Student: The target is a type II toxin-antitoxin system HicA family toxin from Candidatus Daviesbacteria: MPKIYTPKQVLSKFKKLGFVEDRQSGSHKILFHPQTQARAVIPVHIKELPKGTFAAILRESKITKKEFERV

The starting binder is a nanobody: EVQLVESGGGTVQPGGSLRLSCEVSGTDDEINAMGWDRQAPGKQRELVATIPVYIPINYADSVKGRFAISRDKDKNTVYLEMNNLKPEDTAVYYCDVILYDPEDDEAHHSWGQGTQVTVSS

This is the structural model for those sequences.
Amino acid sequence: MPKIYTPKQVLSKFKKLGFVEDRQSGSHKILFHPQTQARAVIPVHIKELPKGTFAAILRESKITKKEFERV
Amino acid sequence: EVQLVESGGGTVQPGGSLRLSCEVSGTDDEINAMGWDRQAPGKQRELVATIPVYIPINYADSVKGRFAISRDKDKNTVYLEMNNLKPEDTAVYYCDVILYDPEDDEAHHSWGQGTQVTVSS
Repeated sequence: MPKIYTPKQVLSKFKKLGFVEDRQSGSHKILFHPQTQARAVIPVHIKELPKGTFAAILRESKITKKEFERV
Repeated sequence: EVQLVESGGGTVQPGGSLRLSCEVSGTDDEINAMGWDRQAPGKQRELVATIPVYIPINYADSVKGRFAISRDKDKNTVYLEMNNLKPEDTAVYYCDVILYDPEDDEAHHSWGQGTQVTVSS
């Protein structure tokens, strides 16, 4: 079953993983993990994240899909 | 509201050991990560070790094999066992927690007041 996430779902899960929202205007929100210093840049003007975009978000934030799905 | 109570710092000779602890109280928020940072004089604060709930334990390269982080979930307490201490480990060590408030869907980062660790002859 393909797993398609919305920006809102991804933002909420990253906050549960400990990412804190850093303010940014425009089409993206930037989250930052204060302990690991990793960043997550999430497009918010799109209804569903393409799988390639979602994979890039996980890679940049250093969060595995398994970790993401635990929250 | 949230309180972080650190203990276990002190002065030891090179090769010595210390055990730091930090107890988190005064909050109903979820504790989604705990850890330790340190700051030596004239240096930037650096991560030492983290024990997040959903992410693996991580250590700074400089402490791997010498330090061990652990958590007592029943007491919301994090520990740092520091062995084979070196003068380079001299710093103020800060308890470091990330809390998640489900009502606001917000994560918050909090630090303790710090505890001094000094490694010298």

Where do they meet?

Tutor: The site spans the target's helices around Lys15, Lys16 and Arg70, strand residues Gly18 to Glu21 and His33, and loop residues including Pro34, Gln35 and Ile63. Numbering is sequential along each chain, not by an antibody scheme. All structures and outcomes here are computed, not measured.

Student: What does Ile98Met + Glu106Gln do to the binder?

Tutor: It is predicted to be strongly deleterious. In CDR3, Ile98 rests against the target's Gly18, Pro34 and Gln35, while Glu106 lies near the target's like-charged Glu21. Glutamine should ease that repulsion, yet the variant has no reliable placement. Flexible methionine may fit poorly, though either substitution could be responsible.

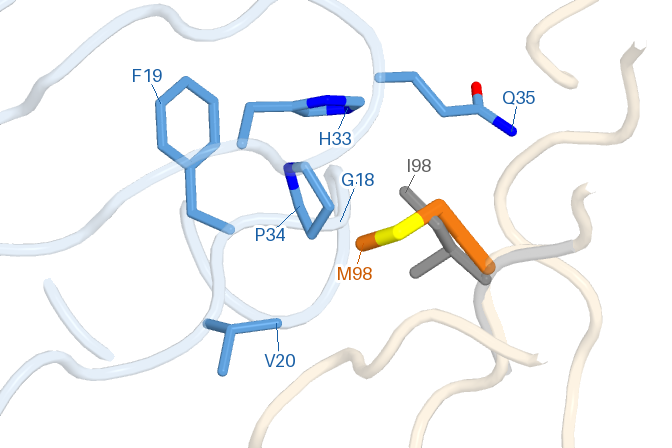
Ile98Met laid onto the earlier pose near the target's Gly18, Pro34 and Gln35, with the old side chain gray, the new one orange and target residues blue. Throughout, dashed lines are the polar contacts of just the one model drawn; the discussion ignores those that don't recur across predictions.

Student: How about Ile55Tyr?

Tutor: This is also predicted to be strongly deleterious. Ile55, in CDR2, makes a hydrophobic contact with the target's Ile63. With tyrosine the modeled complex becomes uncertain, perhaps because the ring is too bulky there.

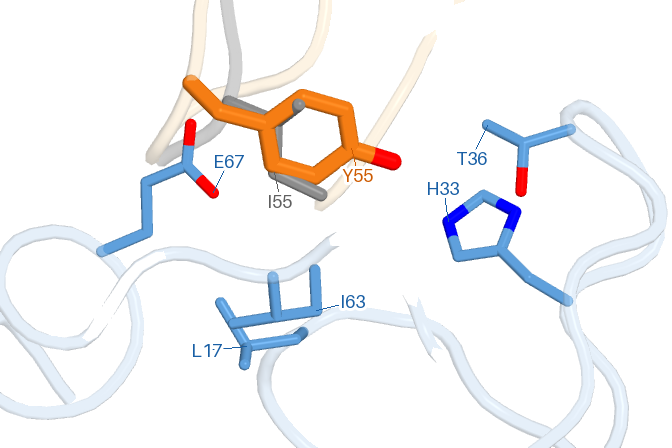
Ile55Tyr laid onto the earlier pose near the target's Leu17, Ile63 and Glu67.

Student: And Ile98Lys?

Tutor: The predicted effect is severely deleterious, with no dependable binding arrangement. Lysine replaces the compact, branched side chain beside the target's Gly18 and Pro34 with a long, charged one, which probably cannot reproduce the fit.

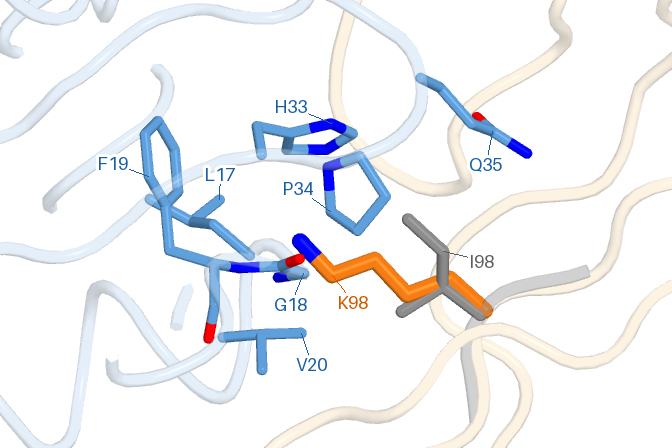
Ile98Lys laid onto the earlier pose near the target's Gly18, Pro34 and Gln35.

Student: What happens with Thr50His + Asp96Glu?

Tutor: The pair is predicted to be deleterious. Both original residues meet the target's Gln35, Thr50 from CDR2 by packing and Asp96 from CDR3 through a backbone hydrogen bond. The larger replacements may crowd it, but the variant's position is too uncertain to tell.

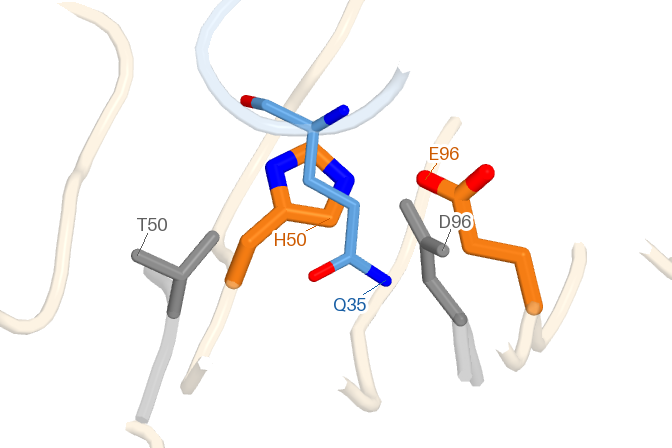
Thr50His + Asp96Glu beside the target's Gln35.

Student: What about Ala107Glu?

Tutor: It is predicted to be highly deleterious. Ala107, in CDR3, only grazes the target's Lys15, Phe19 and Val20. Glutamate might seem a good partner for that lysine, but no convincing complex emerges. Plausibly the space is too tight or too nonpolar for a carboxylate.

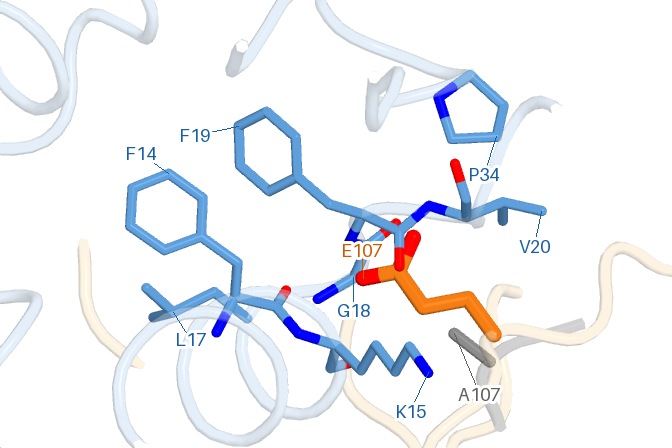
Ala107Glu laid onto the earlier pose near the target's Lys15, Phe19 and Val20.

Student: How does Ile55Leu + His108Tyr fare?

Tutor: It is predicted to be beneficial and becomes the best design so far. Leu55 keeps the contact with the target's Ile63 and also reaches Glu67. In CDR3, Tyr108 brushes the target's Val20, where histidine had no steady partner. The binder's Tyr54 gains a backbone hydrogen bond to the target's Arg70, and its Ala107 settles against Lys15 and Val20. Both loops seem better seated, though neither substitution can be credited alone.

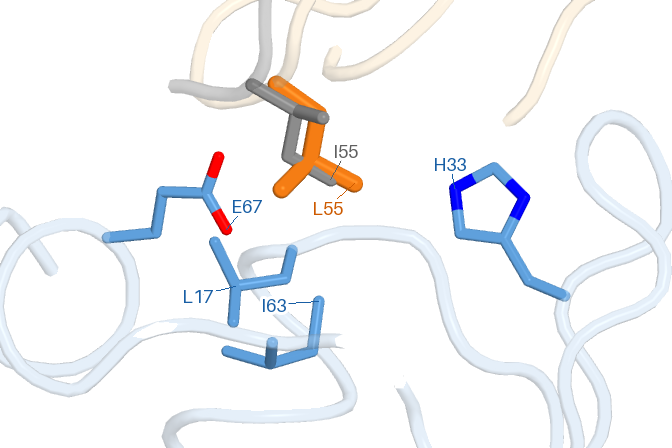
Ile55Leu near the target's Leu17, Ile63 and Glu67.

Student: Building on that, what does Asn32Leu do?

Tutor: Here it is predicted to be deleterious. Asn32, in CDR1, hydrogen-bonds to the backbone of the target's Lys16, whereas leucine can only lean against that residue. The binder's Ala107 gains contact with the target's Gly18, but its Tyr54, Tyr100 and Asp105 lose their contacts with Leu17, Lys15 and Ser12, respectively. That looser hold on the target's helix may explain the result.

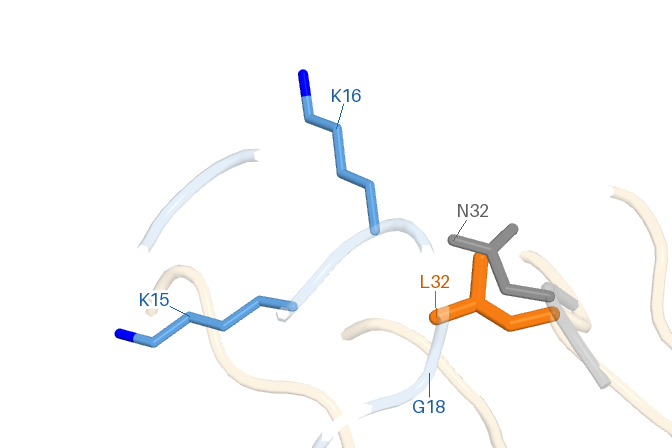
Asn32Leu near the target's Lys15, Lys16 and Gly18.

Student: And Pro52Arg?

Tutor: The prediction is beneficial, making this the best design so far. In CDR2, proline skims the target's Gln35, and arginine only lightly meets His33, Gln35 and Thr36. More changes around it: the binder's framework Leu47 now contacts the target's Thr36, its Thr50 hydrogen-bonds to Gln35, and its Ile98 reaches His33. Meanwhile its Tyr54 stops packing against Arg70 and its Asp96 loses the backbone bond to Gln35. The benefit may be indirect, from reseating the binder against this target loop.

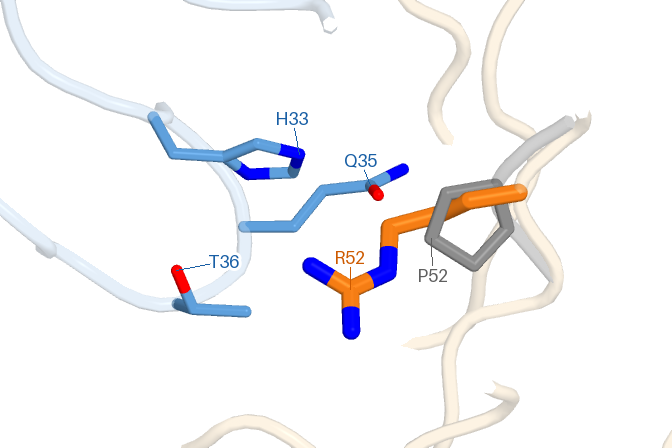
Pro52Arg near the target's His33, Gln35 and Thr36.

Student: What does Asp104Leu change?

Tutor: It is predicted to be neutral and is not kept. Neither side chain at this CDR3 position has lasting contact with the target, so leucine has nothing obvious to bury itself against. A salt bridge from the binder's Glu106 to the target's Lys15 disappears without apparent cost.

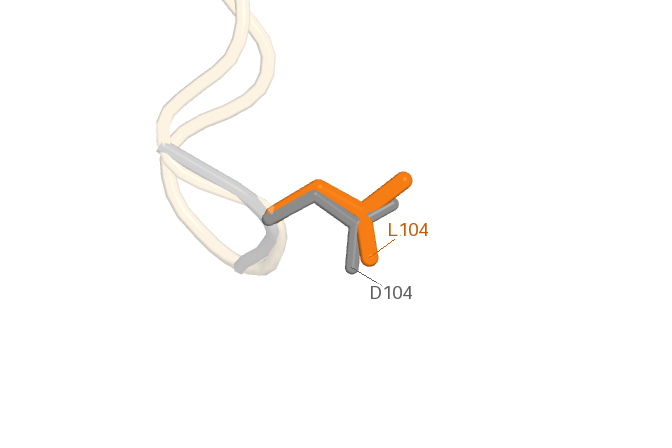
Asp104Leu, with no target residue close enough to be drawn.

Student: What about Asp96Arg + Tyr100Arg?

Tutor: Together they are predicted to be strongly deleterious. Asp96 at this stage touches and hydrogen-bonds to the target's Gln35, while Tyr100 in CDR3 lies along the target's Lys15 and Lys16. The variant finds no trustworthy orientation. Arginine beside those lysines could be repelled, but reversing the charge at 96 could matter as much.

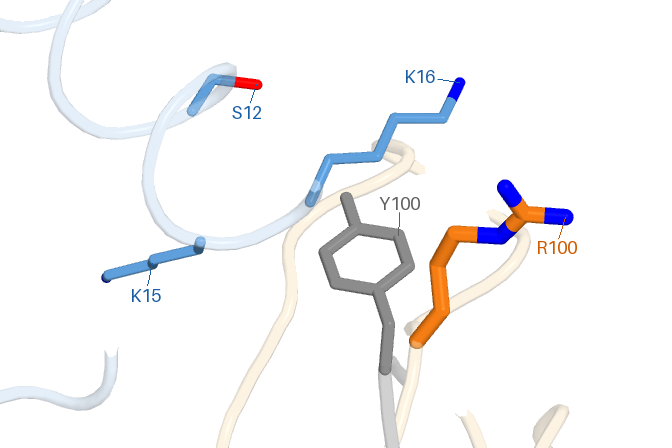
Tyr100Arg near the target's Ser12, Lys15 and Lys16.

Student: And Tyr54Ile + Asp96Leu?

Tutor: A large deleterious effect is predicted, and the docking is unreliable. Tyr54, in CDR2, covers the target's Leu17 and Val71 and has its backbone bond to Arg70. Isoleucine may be too short to span that surface, and a leucine side chain at 96 cannot hydrogen-bond to the target's Gln35. Their effects cannot be separated.

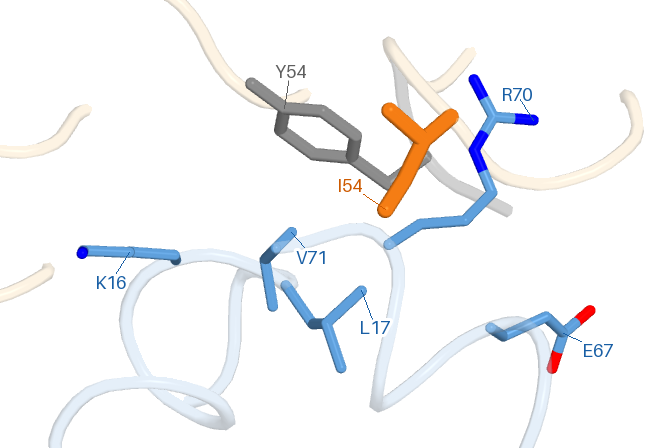
Tyr54Ile near the target's Leu17, Arg70 and Val71.

Student: Does Ile98Lys behave differently with Leu55, Tyr108 and Arg52 in place?

Tutor: It is again predicted to be strongly deleterious. Ile98 now nestles among the target's Gly18, His33, Pro34 and Gln35, and lysine still yields no credible complex. The earlier gains apparently cannot compensate for disturbing this spot.

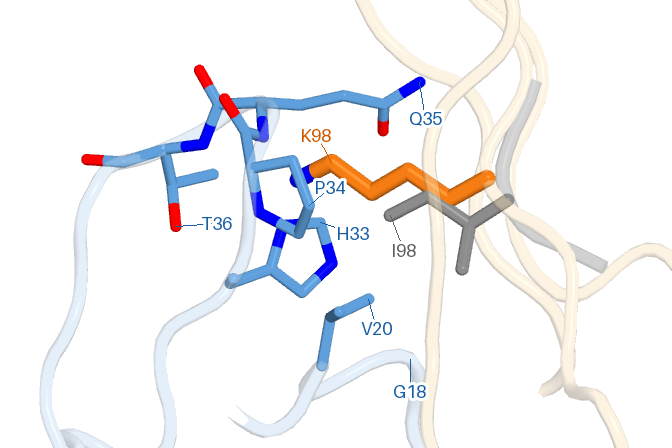
Ile98Lys laid onto the earlier pose near the target's Gly18, His33, Pro34 and Gln35.

Student: What about Ile98Leu?

Tutor: Even this is predicted to be strongly deleterious, leaving the binder's placement in doubt. Leucine matches isoleucine in size and hydrophobicity but branches one carbon farther from the backbone. That suggests shape matters, either for fitting against the target's Gly18 and Pro34 or for holding CDR3 in position.

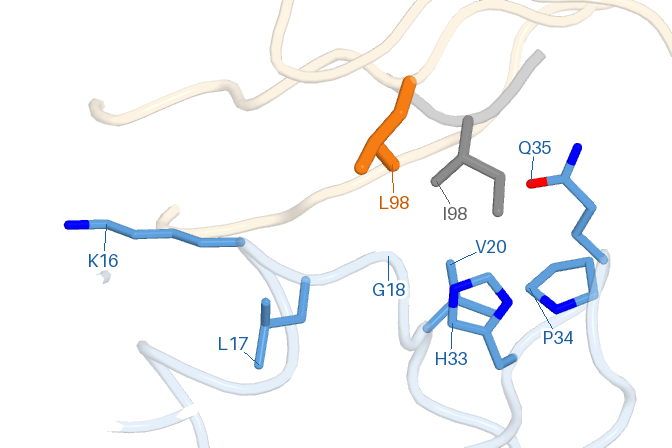
Ile98Leu near the target's Gly18, His33, Pro34 and Gln35.

Student: How does Arg52Tyr + Glu106Pro turn out?

Tutor: The combination is predicted to be severely deleterious. It replaces the arginine at the edge of the target's His33, Gln35 and Thr36, and removes the glutamate paired with the target's Lys15. No clear binding mode remains. Since that salt bridge vanished harmlessly with Asp104Leu, proline distorting CDR3 or tyrosine crowding the target loop seems a likelier cause.

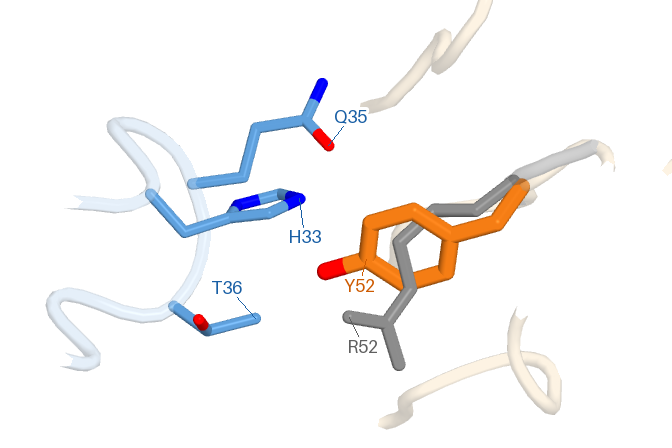
Arg52Tyr laid onto the earlier pose near the target's His33, Gln35 and Thr36.

Student: And Asn32Leu + Asn58Lys?

Tutor: This round is predicted to be beneficial and gives the best design so far. Leu32 again trades the hydrogen bond to the target's Lys16 backbone for packing, and the binder's Ala107 again reaches the target's Gly18. This time the neighboring contacts survive. In CDR2, Lys58 only grazes the target's Thr36, as asparagine did.

Student: Why would that differ from Asn32Leu alone?

Tutor: Both Lys58 and Arg52 were absent then. Either might make leucine acceptable, or Lys58 might supply the benefit itself. The contacts do not settle it.

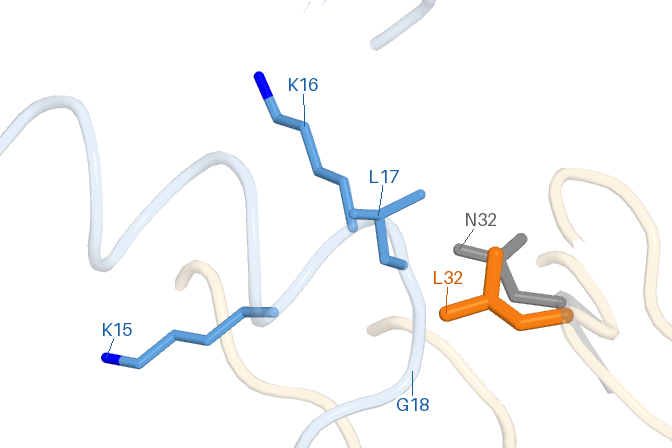
Asn32Leu near the target's Lys15, Lys16, Leu17 and Gly18.

Student: What does Thr50Ala do?

Tutor: It is predicted to be neutral, so threonine stays. Alanine loses the hydrogen bond to the target's Gln35 but still sits against it. The bond therefore seems dispensable, and a small side chain may be enough.

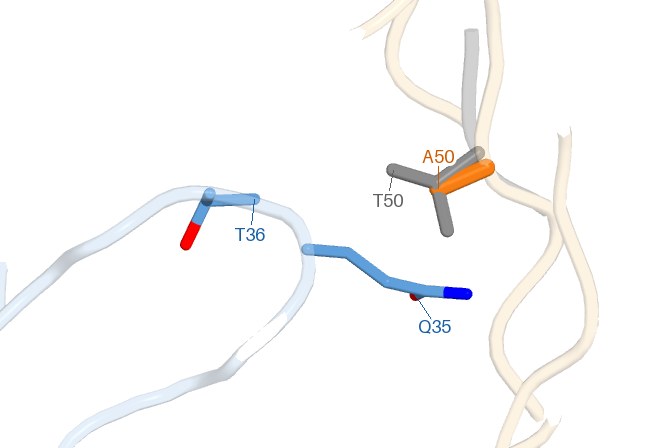
Thr50Ala near the target's Gln35 and Thr36.

Student: And Ile98Trp?

Tutor: Tryptophan is predicted to be strongly deleterious, with no well-defined complex. Its broad ring probably cannot fit where isoleucine meets the target's Gly18, His33, Pro34 and Gln35. Like lysine and leucine, it lacks isoleucine's branch next to the backbone.

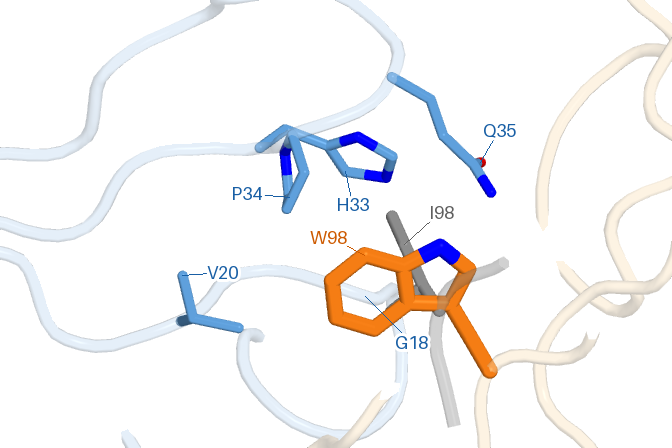
Ile98Trp laid onto the earlier pose near the target's Gly18, His33, Pro34 and Gln35.

Student: Which design is best overall?

Tutor: The one carrying Asn32Leu + Pro52Arg + Ile55Leu + Asn58Lys + His108Tyr. It is predicted to be far better than the start, with a confidently modeled interface.

Its sequence is: EVQLVESGGGTVQPGGSLRLSCEVSGTDDEILAMGWDRQAPGKQRELVATIRVYLPIKYADSVKGRFAISRDKDKNTVYLEMNNLKPEDTAVYYCDVILYDPEDDEAYHSWGQGTQVTVSS

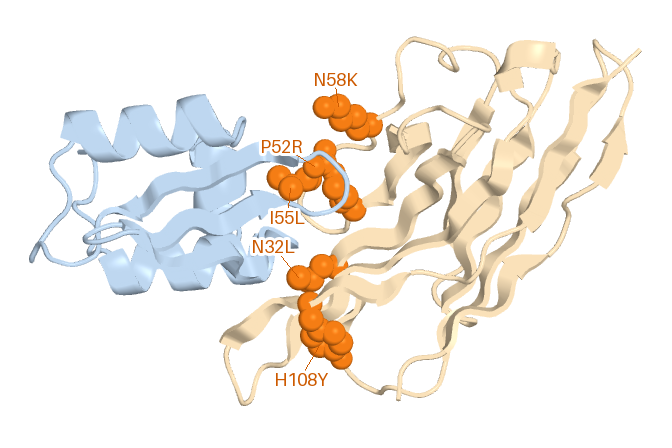
The whole final complex, with the target pale blue, the binder pale orange and side chains that differ from the start as orange spheres.

Student: So what does this target want from a binder?

Tutor: The predictions most clearly favor isoleucine at binder position 98, against the target's Gly18, His33, Pro34 and Gln35. They also favor aliphatic Leu55 beside aromatic Tyr54, covering the target's Leu17, Ile63 and Val71. Around the target's Gln35, they support keeping Asp96, a small residue at 50 and Arg52 nearby. Along the target's Lys15 and Lys16, the favored design retains Tyr100 and small Ala107, with its Asp105 bonded to the target's Ser12.

Support for the binder's Leu55 and Tyr108 comes as a pair, as does that for Leu32 and Lys58, while the case for keeping Tyr54, Asp96 and Tyr100 rests on paired substitutions. The predictions argue against replacing Ile98, even with leucine, and against tyrosine at 55 or glutamate at 107. Less certainly, they disfavor bulkier residues at 50 and 96, arginine at 100 and proline at 106.